Tuning a nanobody against a Yersinia DUF930 protein

The target is a DUF930 domain-containing protein from Yersinia, possibly just one domain of it. Its site spans helices, strands and loops, mixing hydrophobic side chains with charges of both signs.

Target sequence: MRLPVKHNIWLLLLFVNQLIASEPPPLTAGIQTRIDVAISQLYRAEERQIAIRWDNAKKVSEFICRPAALAEIQSKDFLKADRVFLGDNNQDSLSLTGQYHLTGSGEVRADNIWHDFTFQCDIDPVKGIVTYFNIILLP

Starting nanobody: QLQLVESGGGLVQAGGSMRLSCAASGSFRSYLQGWHRQAPGKQRELVAAISYGVTNYDDSVKGRFTISRDNTKNTVYLQMNSLKVEDTAVYYCARAGEIGDDTEYWGQGTQVTVSS

The two are predicted to dock like this:
């Protein structure tokens, strides 16, 4: 009679299901480390507390992709760009896929005029650095 | 281009309430929006901030002040309850690009005076 084995199998399945379904997948160690360092270097405690509570798409956007974005835009699109934002206050403005592929909307300032765009940002999952960044200007 | 306009300041008795509003004109997209204040003889300090739906408050105002945003009106509010004389200051709304950036745009400021 195998009743004890069947009971133990149920307990194992419940634990596995809870672990798999309870949380979204974490960022890679490389990406997470760069974000943690960047947050720790923020001067104001209020800003650190806000950044810690952001979702992963916003954390990747602010601490990985945005630092590289301005230079990449200047080199490719010959705008006289001096300011860039990725995403907005709408949570639909950013989408992180596979923990290292970020897409979304953004805006860039050139000659005191703001231009809207969509963008793609790819990240090396080991090093946590940007490997590809591109925008498509919106009309 | 971007202008921030505060309203709602004035004189109020201690224990009272007041709501400040900050309307933005022109194209406005901000990841960190906040209220700062400067009391006489003091440095300007951050009071409350909101970014991507997450809020934070200076310890001196926690539980008494609430920051909120109406995205359809492009307006940020500061609800101030249980006001103390120590809250007397010029209140500025502000916008920064992101966390860690210097504040790029400031409103003109609105005086809040709390009398005992």
């Amino acid at each position: 009679m195998r009743l004890p084995v069947k009971h133990n199998i149920w307990l194992l399945l419940l634990f596995v299901n809870q672990l798999i379904a309870s949380e979204p997948p974490p960022l890679t160690a490389g990406i997470q480390t760069r974000i943690d360092v960047a947050i720790s270097q923020l001067y104001r405690a209020e800003e650190r507390q806000i950044a810690i509570r952001w979702d992963n798409a916003k954390k990747v956007s602010e601490f990985i992709c945005r630092p590289a974005a301005l230079a990449e835009i200047q080199s490719k699109d010959f705008l006289k760009a001096d300011r860039v934002f990725l995403g907005d206050n709408n949570q639909d403005s950013l989408s992180l896929t596979g923990q290292y592929h970020l897409t979304g909307s953004g805006e860039v300032r050139a000659d005191n005029i703001w231009h809207d765009f969509t963008f793609q940002c790819d990240i090396d999952p080991v090093k946590g650095i940007v490997t590809y960044f591109n925008i498509i200007l919106l009309p | 281009q971007l202008q921030l306009v505060e309203s709602g300041g004035g004189l109020v008795q201690a224990g009272g309430s007041m709501r400040l509003s900050c309307a933005a004109s022109g194209s406005f997209r901000s990841y960190l929006q906040g209220w700062h204040r400067q009391a006489p003889g003091k440095q300007r300090e951050l009071v409350a901030a909101i970014s991507y739906g997450v809020t934070n408050y200076d310890d001196s105002v926690k539980g008494r002040f609430t920051i909120s945003r109406d995205n359809t009106k492009n307006t940020v509010y500061l609800q101030m309850n249980s006001l103390k004389v120590e809250d007397t200051a010029v209140y500025y709304c502000a916008r920064a690009g992101e966390i860690g950036d210097d504040t790029e745009y400031w409103g003109q400021g609105t005086q809040v005076t709390v009398s005992s």

All structures and outcomes here are computed predictions, untested in the lab. Numbering runs sequentially along each chain, without an antibody scheme, and residues are the nanobody's unless assigned to the target. Each trial modifies the running best, initially the starting design.

Trial 1. Problem: What does A96R do in CDR3? Solution: Computed binding holds level, so the change is not kept. Unlike alanine, arginine reaches the target, forming a salt bridge with its Glu47. It also lies against positively charged target Arg44, which may cancel the benefit.

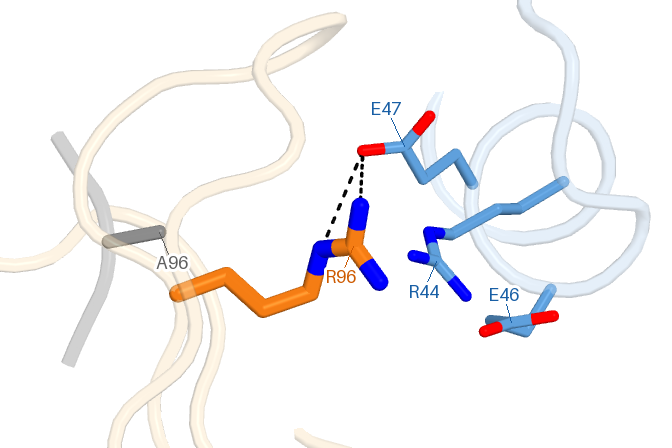
A96R, with the old side chain gray, the new one orange, and target Arg44, Glu46 and Glu47 blue. Dashes in these pictures mark polar contacts in a single prediction; the description keeps to bonds found in a majority of the models.

Trial 2. Problem: How does R29Y+Y52N fare? Solution: Computed binding drops sharply. Arg29 in CDR1 had a salt bridge to target Asp116, while Tyr52 in CDR2 rested against target Trp54, Lys58, Gln91 and Leu94. The variant cannot be placed reliably, so its contacts are unknown.

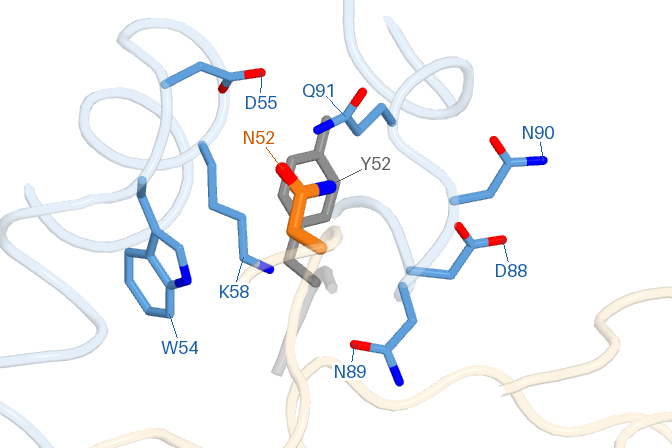
Y52N near target Trp54, Lys58 and Gln91.

Trial 3. Problem: What about R29N+S51Y? Solution: The pair is predicted to destabilize the complex greatly. Neutral Asn29 gives up the salt bridge to target Asp116, while Tyr51 keeps serine's contacts with target Trp54. Lost charge or added bulk could be responsible.

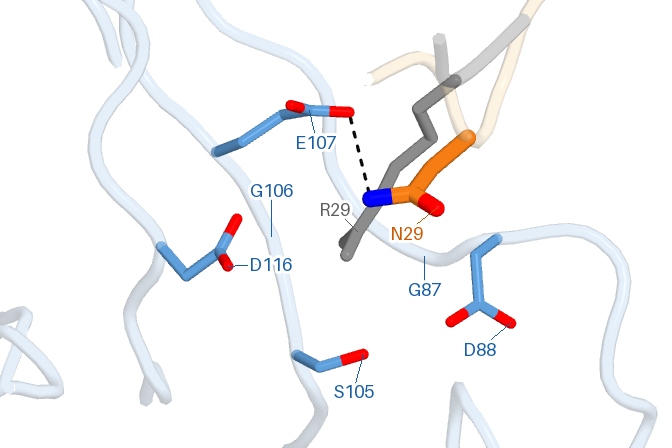
R29N near target Asp88, Glu107 and Asp116.

Trial 4. Problem: Does Y31W+Y105S alter the picture? Solution: Predicted stability is about the same. Tyr31 in CDR1 hydrogen-bonded to the target backbone from Phe85 to Gly87, whereas tryptophan leans on target Glu47 and Trp54, perhaps an even trade. Tyr105 in CDR3 had little contact to lose.

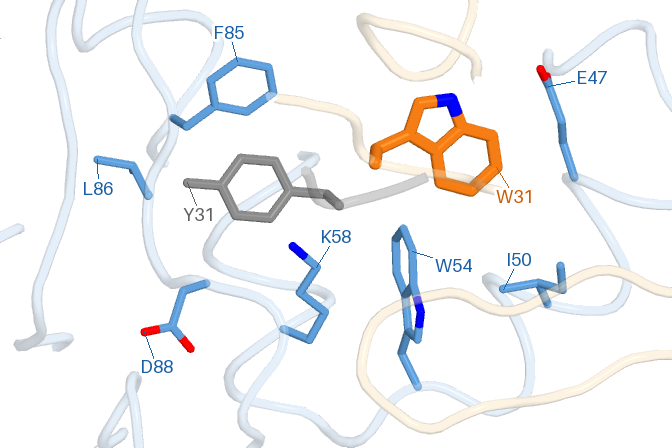
Y31W among target Glu47, Trp54 and Phe85.

Trial 5. Problem: How does CDR2 take A49L+S51P? Solution: Computed binding goes down. Both new side chains meet target Ile50, which Ala49 only grazed, and position 51 retains its backbone hydrogen bond to target Trp54. These contacts do not explain the decline.

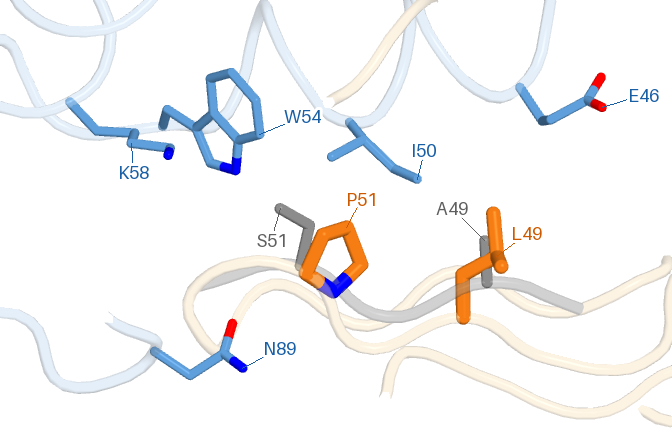
A49L+S51P near target Ile50 and Trp54.

Trial 6. Problem: What follows from R29Y+S30N in CDR1? Solution: Computed binding is essentially unchanged. Tyr29 exchanges a salt bridge for packing along target Phe85 and Gly87 to Asn89, while position 30 loses its backbone bond to target Asn89. This tolerance hints that Y52N was the costlier change in trial 2.

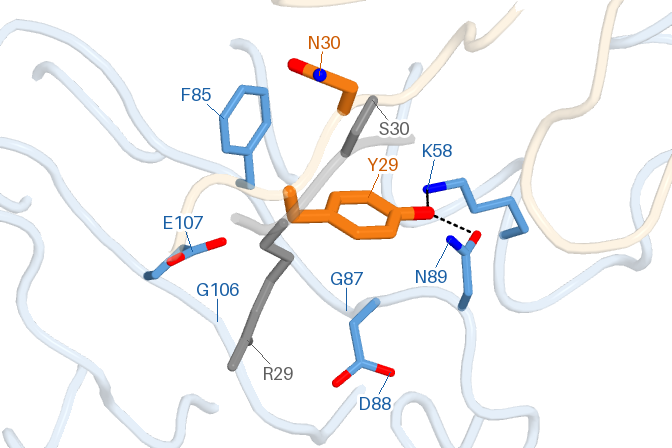
R29Y+S30N beside target Phe85, Asp88 and Asn89.

Trial 7. Problem: Where does S27N+V54W lead? Solution: Computed binding falls steeply. Asn27 gains a hydrogen bond to target Asn112. In CDR2, Trp54 loses valine's contact with target Ile50, and neighbouring Thr55 and Asn56 lose hydrogen bonds to target Arg53 and Gln49. The bulky ring may pry this segment off the helix, though it is not tested alone.

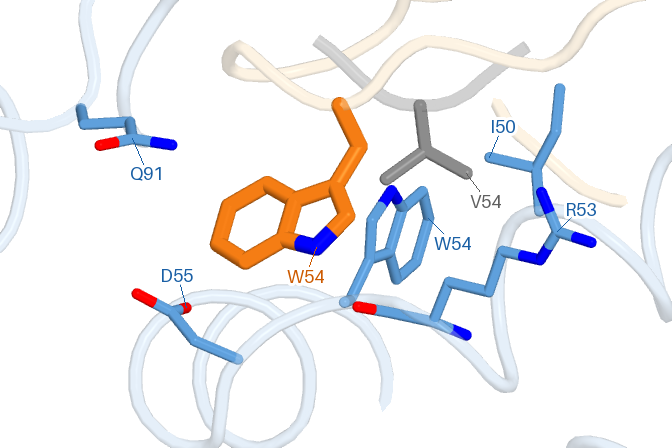
V54W with target Ile50, Arg53 and Trp54.

Trial 8. Problem: What does E104K+Y105V do at the end of CDR3? Solution: Predicted stability hardly moves. Glu104 paired with target Arg83 and Arg109, while lysine pairs with target Glu46, so either charge apparently finds a partner. Val105 makes no lasting contact.

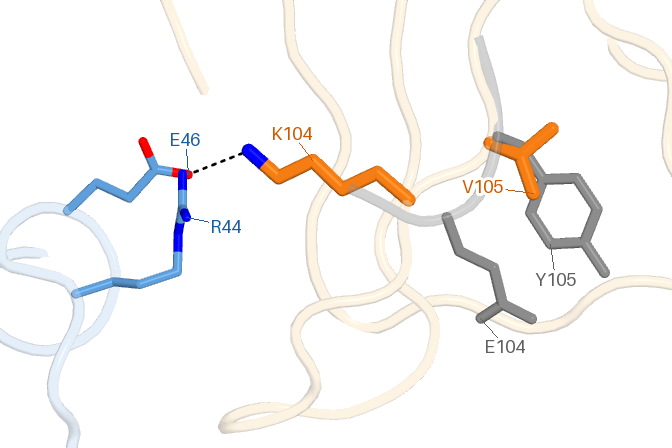
E104K+Y105V near target Arg44 and Glu46, with the old binder overlaid on the new pose.

Trial 9. Problem: How does A49W+Y52E perform? Solution: It is predicted to destabilize the complex severely, and no dependable pose emerges. Tryptophan may crowd the space near target Ile50, and glutamate removes the ring that lay on target Trp54, but both explanations are conjecture.

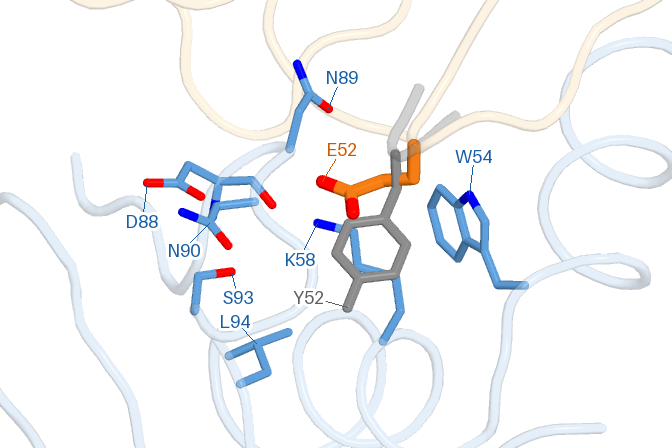
Y52E near target Trp54, Lys58 and Asp88.

Trial 10. Problem: What happens with I99K+D101L in CDR3? Solution: Computed binding goes far down. Ile99 nestled against target Leu42, Glu47 and Trp54. Lysine leaves that patch, Leu101 takes it over, and the pose shifts. Asp101's salt bridge to target Arg83 and Gly100's backbone bond to target Glu47 disappear, suggesting a costly rearrangement to keep the patch covered.

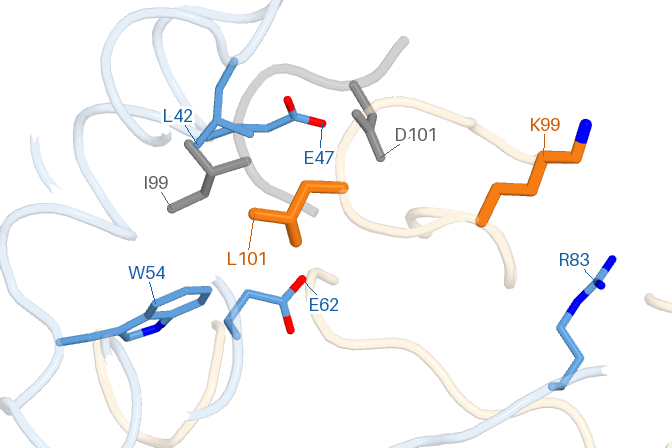
I99K+D101L near target Leu42, Trp54 and Arg83, with the old binder overlaid on the new pose.

Trial 11. Problem: What is the effect of E98F? Solution: Computed binding stays similar, and the start remains the running best. Glu98 sat near both Glu62 and Arg66 of the target, while phenylalanine meets its Glu47 and Trp54. Relief from repulsion may be offset by Glu104 losing its salt bridge to target Arg83.

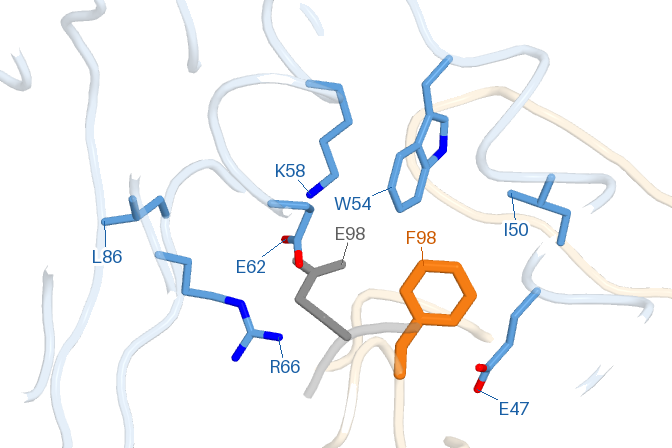
E98F among target Glu47, Trp54, Glu62 and Arg66.

Trial 12. Problem: How does N56V+A96R fare? Solution: It is predicted to stabilize the complex and becomes the running best. Val56 in CDR2 sheds asparagine's hydrogen bonds but stays against target Gln49 and Ile50, and Arg96 reaches target Arg44. Leu32 and Ser51 also close onto target Ile50. Since A96R alone made little difference, the gain probably comes from valine or the combination.

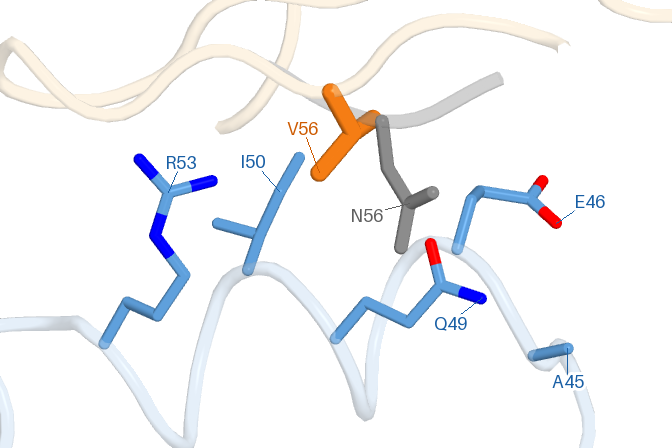
N56V beside target Glu46, Gln49 and Ile50.

Trial 13. Problem: What does Y31S do? Solution: Computed binding goes up, and the change is carried forward. Tyr31, by now resting on target Glu47 and Trp54, gives way to a serine that just brushes target Glu62 and Phe85. Asp101 gains a backbone hydrogen bond to target Arg44, so the smaller residue may give CDR3 room to settle.

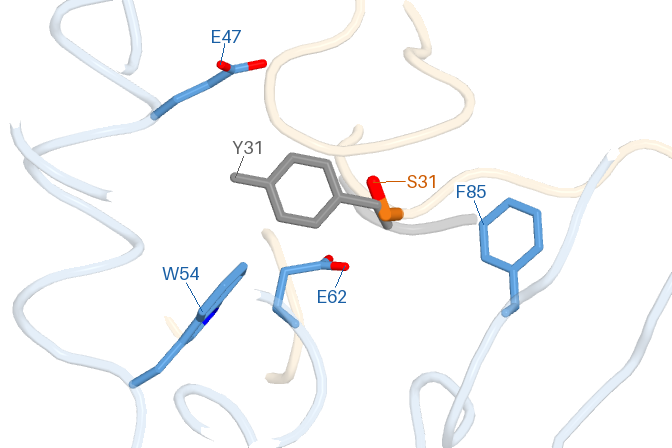
Y31S with target Glu47, Trp54, Glu62 and Phe85.

Trial 14. Problem: How does CDR3 respond to G97T+E104S? Solution: Predicted stability is level, so the running best stands. Threonine adds packing against target Arg83 and Phe85, while Ser104 forfeits the salt bridge glutamate now makes with target Arg44. The effects may balance.

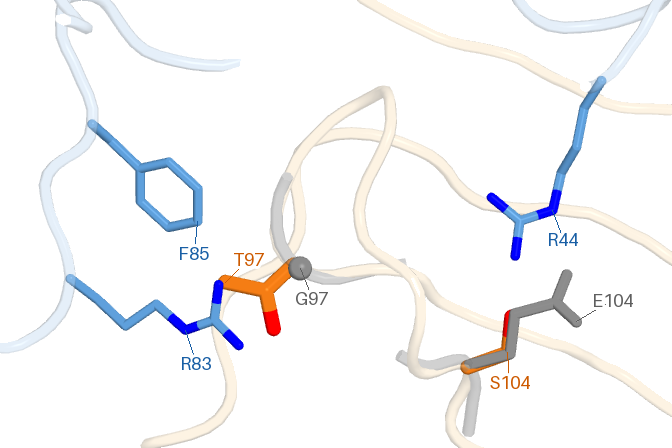
G97T+E104S near target Arg44, Arg83 and Phe85.

Trial 15. Problem: What comes of L32Y+V56N? Solution: Computed binding rises, giving a new running best. Tyr32 in CDR1 keeps leucine's contact with target Glu47 but releases target Ile50. The restored Asn56 again touches target Glu46 and hydrogen-bonds to target Gln49. Neither change is isolated, and the preference at position 56 may depend on its surroundings.

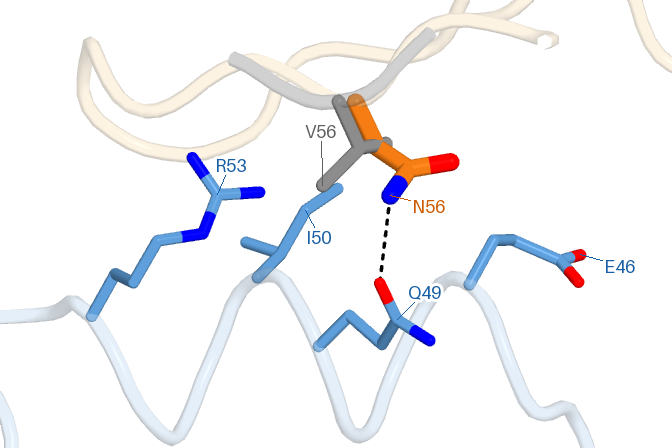
V56N beside target Glu46, Gln49 and Ile50.

Trial 16. Problem: What about A49M+R96Q? Solution: The pair is predicted to destabilize the complex. Met49 reaches target Glu46, but neutral glutamine cannot replace Arg96's salt bridges to target Glu46 and Glu47. The pose shifts and CDR1 loses contacts with target Trp114, possibly because a charged anchor is gone.

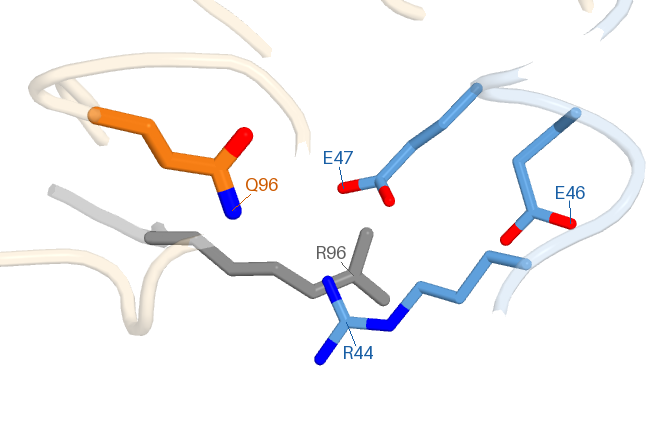
R96Q near target Arg44, Glu46 and Glu47.

Trial 17. Problem: Where does R96A+G97D lead? Solution: Computed binding goes down. Asp97 forms a salt bridge with target Arg83 in place of glycine's backbone bond, but Ala96 loses both acidic partners and the pose shifts again. This fits a role for Arg96 here, though aspartate could share the blame.

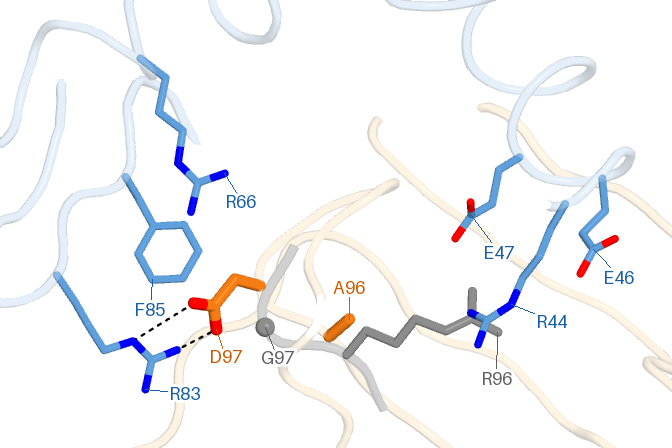
R96A+G97D with target Glu46, Glu47, Arg83 and Phe85.

The best design overall comes from trial 15 and differs from the start by Y31S+L32Y+A96R. Its computed binding is far better, and its interface is predicted with confidence.

Final sequence: QLQLVESGGGLVQAGGSMRLSCAASGSFRSSYQGWHRQAPGKQRELVAAISYGVTNYDDSVKGRFTISRDNTKNTVYLQMNSLKVEDTAVYYCARRGEIGDDTEYWGQGTQVTVSS

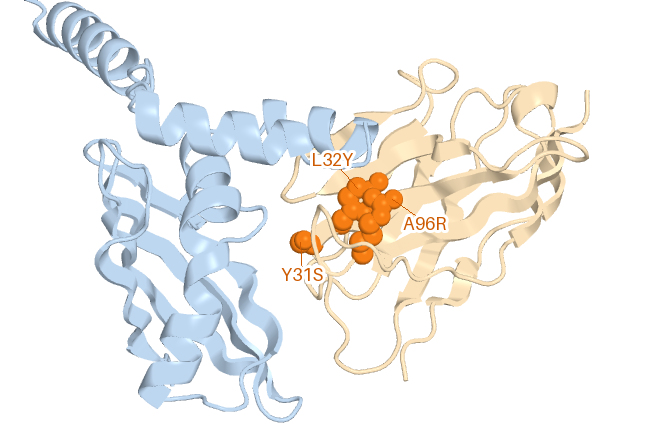
The final complex, with the target pale blue, the binder pale orange and side chains that differ from the start as orange spheres.

What does this target want from a binder? The predictions favor hydrophobic cover for its Leu42, Ile50 and Trp54, supplied by aromatic Tyr52, compact Val54 and aliphatic Ile99. Around that core, they favor matched charges: Arg96 with target Glu46 and Glu47, Glu98 with target Arg66, and Arg29 with target Glu107. Arg96 seems useful only alongside other changes, and positions 29 and 98 also tolerate aromatic rings in the starting design.

The predictions also favor a small serine at 31, with tyrosine beside it at 32, while position 56 can face the helix with asparagine or valine. Positions 104 and 105 appear permissive. The things to avoid, all inferred from paired changes, are extra bulk at 49, 51 or 54, losing the ring at 52, placing a charge at 99, and removing Arg96 once it bridges both target glutamates.